The target was a Primase C-terminal 2 domain-containing protein from Alphaproteobacteria.

Target sequence: MTKPLQALWWLKKGGFRVGPEWDQAHNICQTMEGVKAFDWVHALAHWIEADFGNADYWYRQAGERRTKPSVAEEWAHMVDVLGNKP

Starting minibinder sequence: MSEEEILERVSDEALVRALRLLMAAEARIRATSESPEERDRQYDEAMERFRRELKEAVEAQQQ

A model of the two together, with the target as the first chain:
């Protein structure tokens, strides 16, 4: 069972806006801080709320860089990468 | 069954498939919608349909 994919679903359902769905995704990410996939999605959650300081922190923890110009494109990138992992 | 519970129980493969289908549906809706209101309604319908499909998949797995 892959919790980071669940977090991505919540962020999409919330329309990439802060709200109850965002809270669900953020809570999931907080359950496994230090795990690359969780930290990567955590960075996106902070990007959504425009907290770029925290977003940058969690990108660094995940060993990832922001490579897409929008939240929606980064979300799709995460789904592709995380959905292809064994 | 709550959405949290559905997502907890659904297989990774089913979740990935649903997410990818949702992305494809969103792209199609954005390309073809005549108005912002119609686009928003179609997105809401697509999300609810995929939520229901995931719930049904979990229930089938539990049977």

Nothing here was measured; every structure and outcome is a computed prediction.

The first step, M23A, seemed to help predicted binding greatly. In the binder's second helix, M23 had rested against the target's W75, A76 and V79. Alanine kept only W75, while the neighboring binder residue L22 gained contact with the target's W9 and W75. A smaller side chain may have let the helix settle more comfortably. M23A entered the parent sequence, the best design so far and the basis for each new swap.

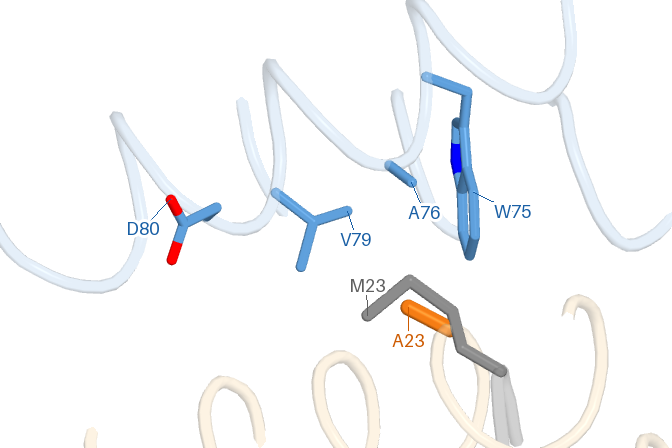
M23A, with the old side chain in gray, the new one in orange, and the target's W75, A76, V79 and D80 in blue. In every panel, a dashed line is a polar contact in that particular model; the text counts only contacts that most of the models share.

The L22W variant was expected to bind less tightly than the parent sequence. Leucine had touched the target's W9, K12 and W75. Tryptophan traded W75 for K13, and the binder's M47 lost its contact with W9. The large ring probably crowded its neighbors, and leucine stayed.

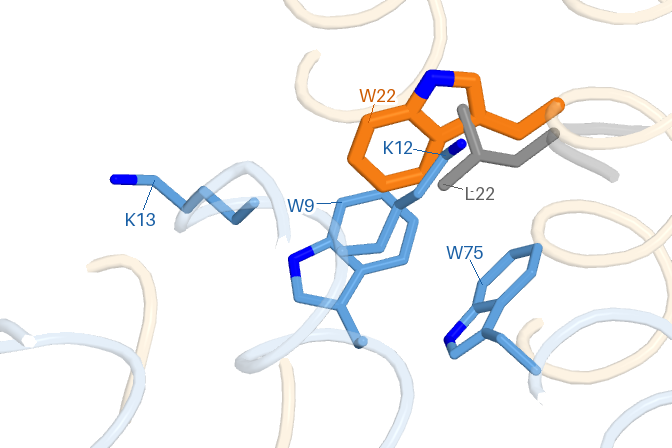
L22W beside the target's W9, K12, K13 and W75.

Variant M47D behaved as a severely compromised binder in the predictions. From the third helix, methionine had lain against the target's W9 and K13. Aspartate gave up both for a salt bridge with the target's K12, and the binder's L22 also came away from W9. The ion pair apparently could not make up for the lost nonpolar cover on that tryptophan, so M47 remained.

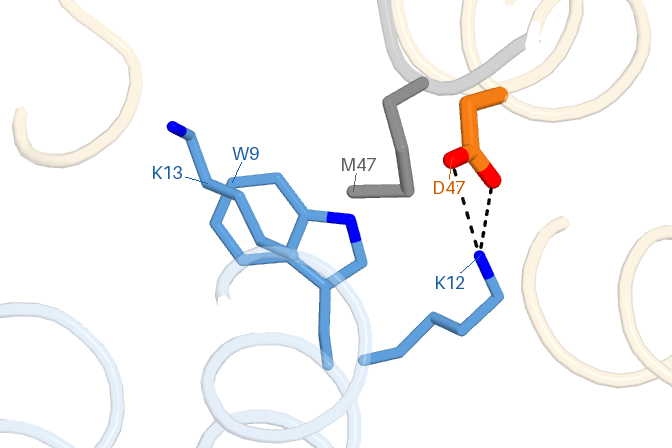
M47D with the target's W9, K12 and K13.

With E26K in place, the binder was predicted to fall far short of the parent sequence. The second-helix glutamate had sat against the target's K12, but the variant could not be placed reliably on the target, leaving no new contacts to interpret. Repulsion between the lysines was a plausible cause. The swap was dropped.

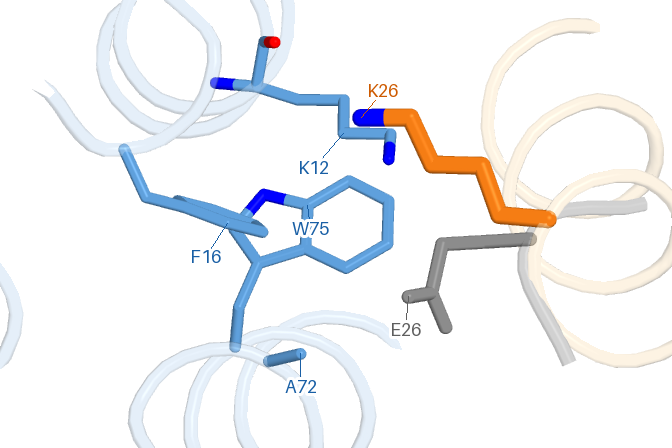
E26K laid onto the earlier design's pose, near the target's K12, F16, A72 and W75.

After D12E, the binder was predicted to hold the target more tightly than the parent sequence did. Early in the second helix, aspartate had touched only the target's T2. The longer glutamate also reached L5 and hydrogen-bonded to the backbone of M1. The gain could have come from that reach or simply from removing aspartate, which tends to sit poorly within helices. D12E was carried forward.

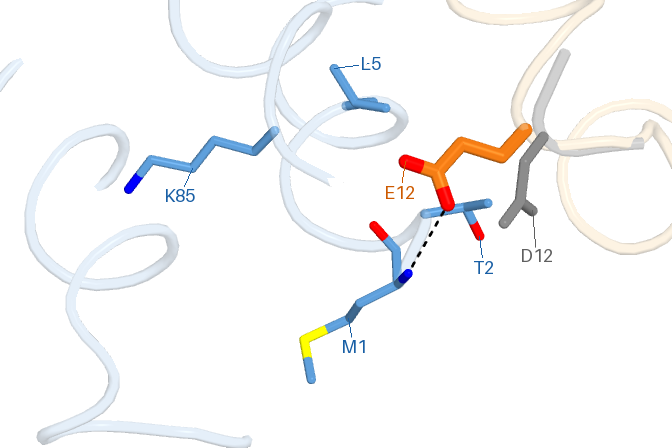
D12E near the target's M1, T2, L5 and K85.

The next step combined E26S and F50Q, which together seemed to help predicted binding. Serine formed a hydrogen bond with the target's K12, where glutamate had simply made contact. In the third helix, glutamine lay against the target's W9 as phenylalanine had. The binder's L19 also regained contact with the target's W75, while L22 lost W75 and K12. Neither swap could be credited alone, and both joined the parent sequence.

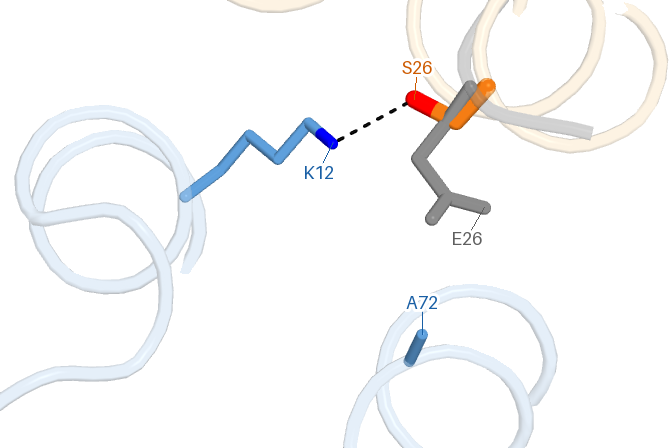
E26S with the target's K12 and A72.

The variant carrying D40E and R51V, both in the third helix, was expected to bind about as well as the parent sequence. Glutamate turned a glancing contact with the target's R17 into a salt bridge, and valine touched the target's W9 as arginine had. Meanwhile, the binder's E3 lost its contacts with W9 and W10. Gains and losses may have canceled, and neither swap was kept.

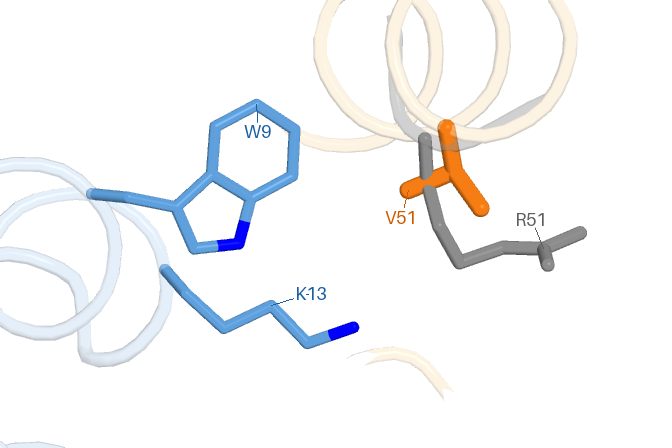
R51V beside the target's W9 and K13.

Variant M47Y behaved as the parent sequence's equal in the predictions. Methionine had by now spanned the target's W9, K12 and K13. Tyrosine kept W9 and K13, while the binder's L22 picked up K12. Unlike aspartate, an aromatic ring offered a broad nonpolar face to W9, which probably explained the tolerance. M47 stayed.

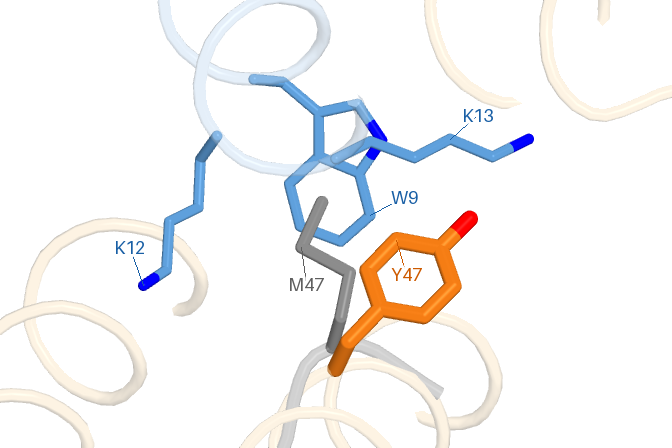
M47Y against the target's W9, K12 and K13.

With R20F and Q50E in place, the binder was predicted to match the parent sequence. In the second helix, arginine had hydrogen-bonded to the target's N84 and the backbone of G83. Phenylalanine replaced those bonds with nonpolar contact against V79 and G83, and glutamate at binder position 50 kept glutamine's contact with the target's W9. This patch seemed to accept either kind of chemistry at position 20, and the pair was not adopted.

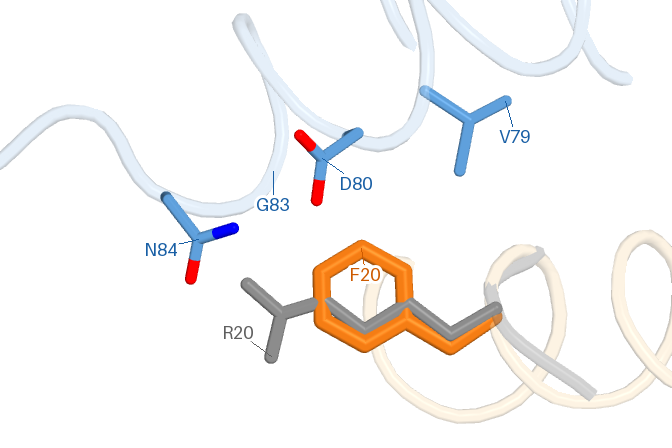
R20F near the target's V79, D80, G83 and N84.

After V16T and R20I, the modelled binder held on about as tightly as the parent sequence. Threonine, similar in shape to valine, preserved the second helix's contact with the target's G83. Isoleucine lost arginine's hydrogen bonds and only grazed the target's V79, suggesting that those bonds contributed little. Neither swap was retained.

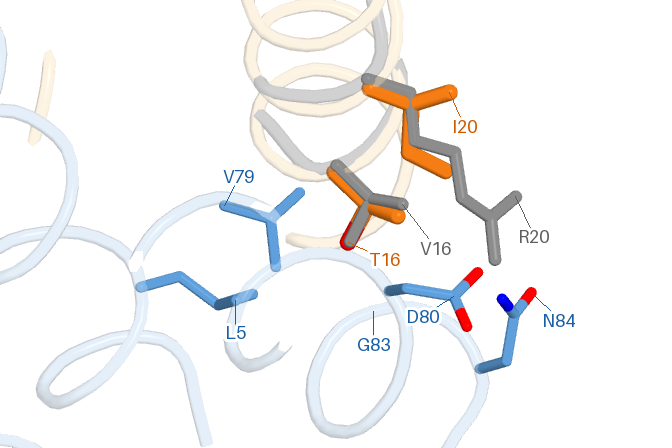
R20I and V16T with the target's L5, V79, D80, G83 and N84.

R20L seemed to do nothing to predicted binding. Leucine leaned on the target's V79 in place of arginine's bonds to G83 and N84. Made on its own, this swap gave cleaner evidence that the bonds were replaceable, perhaps because water competes for polar groups at an interface's edge. The parent sequence kept R20.

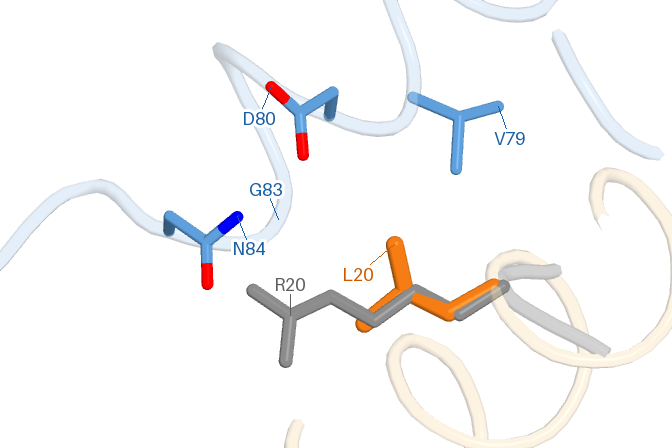
R20L beside the target's V79, D80, G83 and N84.

The M47K variant was expected to bind less tightly than the parent sequence. Lysine stayed against the target's K12 and hydrogen-bonded to its backbone, but lost methionine's contacts with W9 and K13. Both charged replacements at this position had now abandoned W9 and fared worse, pointing to a need for nonpolar surface. The swap was discarded.

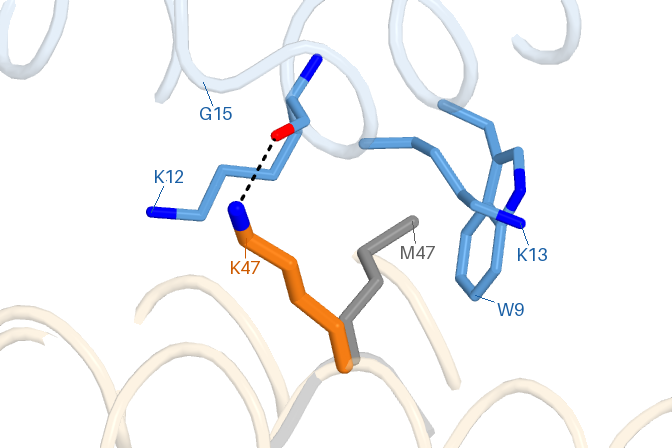
M47K with the target's W9, K12, K13 and G15.

Variant L7Y behaved as a weaker binder in the predictions. In the first helix, leucine had nestled among the target's Q6, W9 and W10. Tyrosine kept the backbone hydrogen bond with Q6 and added a hydrogen bond to W9, but no longer lay snugly against Q6. The binder's E3 also lost its contacts with both tryptophans. The ring probably fit this spot less well, and L7 stayed.

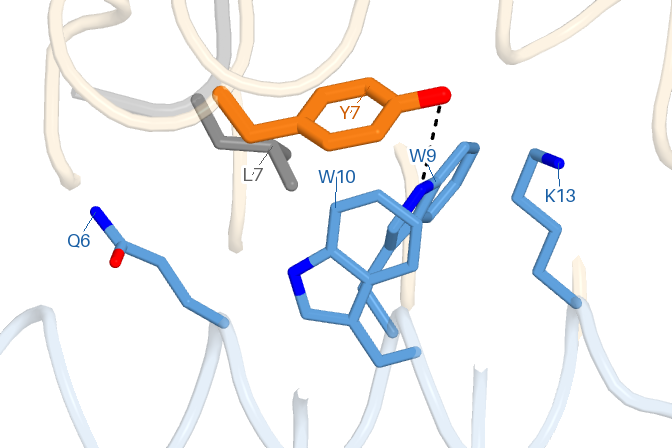
L7Y among the target's Q6, W9, W10 and K13.

With R51L in place, the binder was predicted to perform on a par with the parent sequence. Leucine touched the target's W9 just as arginine had, and no other contacts shifted. Arginine's charge seemed unnecessary for that contact, but removing it gained nothing, so the parent sequence was unchanged.

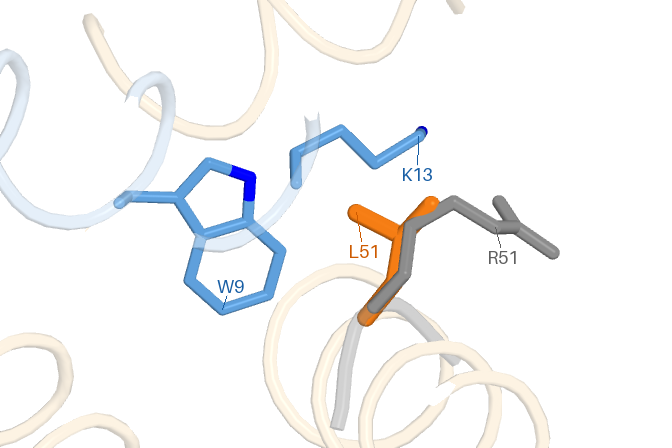
R51L next to the target's W9 and K13.

After Y43D, the binder was predicted to grip the target more tightly than the parent sequence did. The third-helix tyrosine had only brushed the target's K12, whereas aspartate formed a salt bridge with it. The binder's S26 lost its hydrogen bond to K12, and R30 met the target's A72 while coming close to K12's like charge. Unlike M47D, this swap paired an acid with K12 without sacrificing contact with W9, which may explain the difference. It was carried forward.

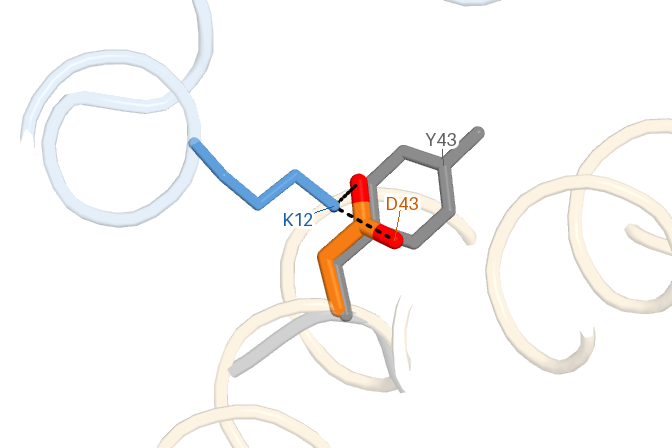
Y43D and the target's K12.

E12S seemed to leave predicted binding unchanged. Glutamate had touched the target's M1, T2 and L5 and hydrogen-bonded to the M1 backbone, while serine made only faint contact with T2. Those extra contacts were therefore an unconvincing explanation for the earlier D12E gain, which may have owed more to removing aspartate. E12 remained.

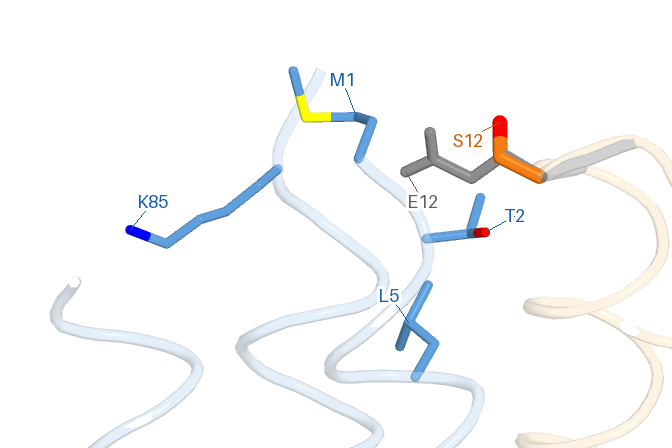
E12S near the target's M1, T2, L5 and K85.

The L15I variant was expected to bind as well as the parent sequence. In the second helix, isoleucine preserved leucine's contacts with the target's L5 and Q6, though the binder's E4 lost touch with the target's W10 and Q24. Either branched nonpolar side chain appeared to suit the site, and leucine was retained.

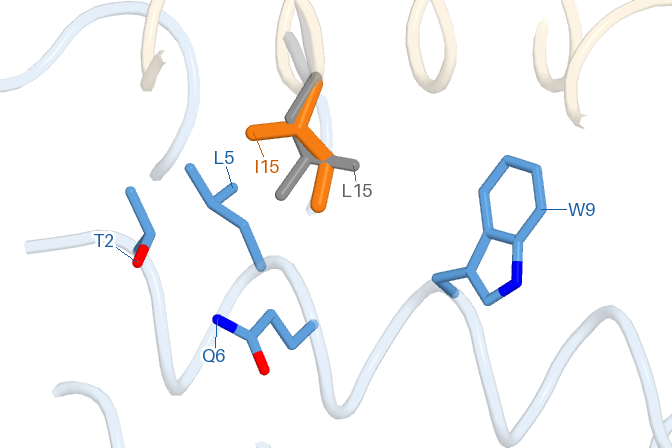
L15I with the target's T2, L5, Q6 and W9.

Variant R20K behaved as an equivalent binder in the predictions. In the current parent sequence, arginine had formed a salt bridge and a backbone hydrogen bond with the target's D80, along with a hydrogen bond to N84. Lysine kept only the bond to N84. This again suggested a forgiving position, and the swap was not taken up.

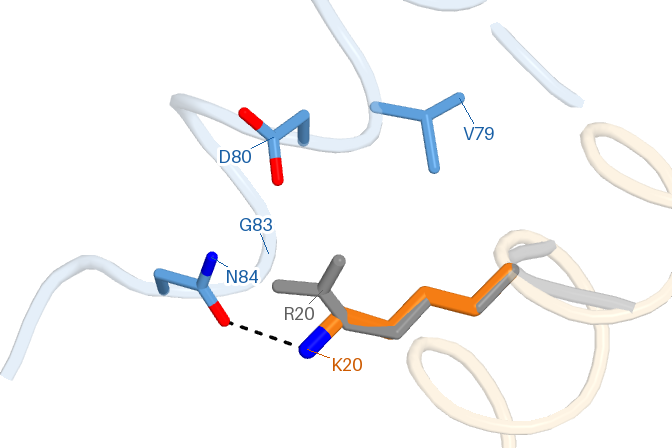
R20K beside the target's V79, D80, G83 and N84.

With R51F in place, the binder was predicted to keep level with the parent sequence. Phenylalanine took over arginine's contact with the target's W9, while the binder's E3 and E4 eased away from W9 and W10, respectively. An aromatic partner for W9 offered no apparent advantage here, and R51 stayed.

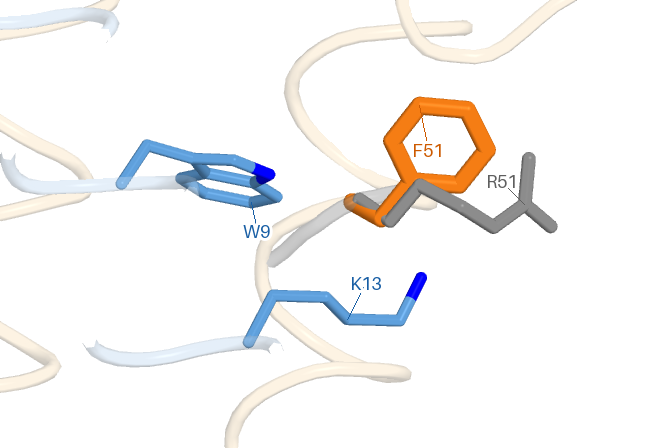
R51F against the target's W9 and K13.

The best design overall carried D12E, M23A, E26S, Y43D and F50Q. It had a confidently modelled interface and was predicted to bind far better than the starting design.

Final sequence: MSEEEILERVSEEALVRALRLLAAASARIRATSESPEERDRQDDEAMERQRRELKEAVEAQQQ

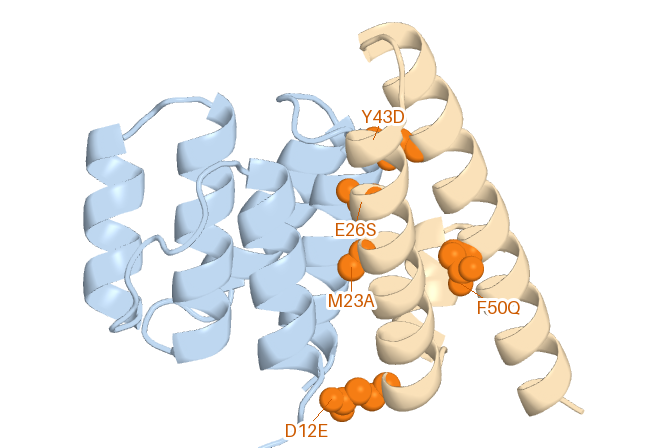
The final complex, with the target in pale blue, the binder in pale orange and the side chains that differ from the start as orange spheres.

The predictions favored a binder that surrounded the target's W9 with well-fitting nonpolar side chains. Binder positions 7 and 22 did better with leucine than with the larger aromatics tried, and position 47 accepted methionine or tyrosine but neither aspartate nor lysine. Leucine or isoleucine at 15 covered the target's L5 and Q6. Binder L19 and the first helix's E3, E4 and E8 also made contacts, but were never varied. Facing the target's W75 and A76, position 23 strongly favored small alanine over methionine.

Around the target's K12, the predictions favored aspartate at binder position 43 and strongly disfavored lysine at 26, where serine did well in combination with glutamine at 50. Position 12 preferred glutamate or serine to aspartate, while positions 20 and 51 tolerated every replacement tried. The changes to avoid were those that crowded the target's W9, traded its nonpolar cover for a polar bond, or brought a lysine up against its K12.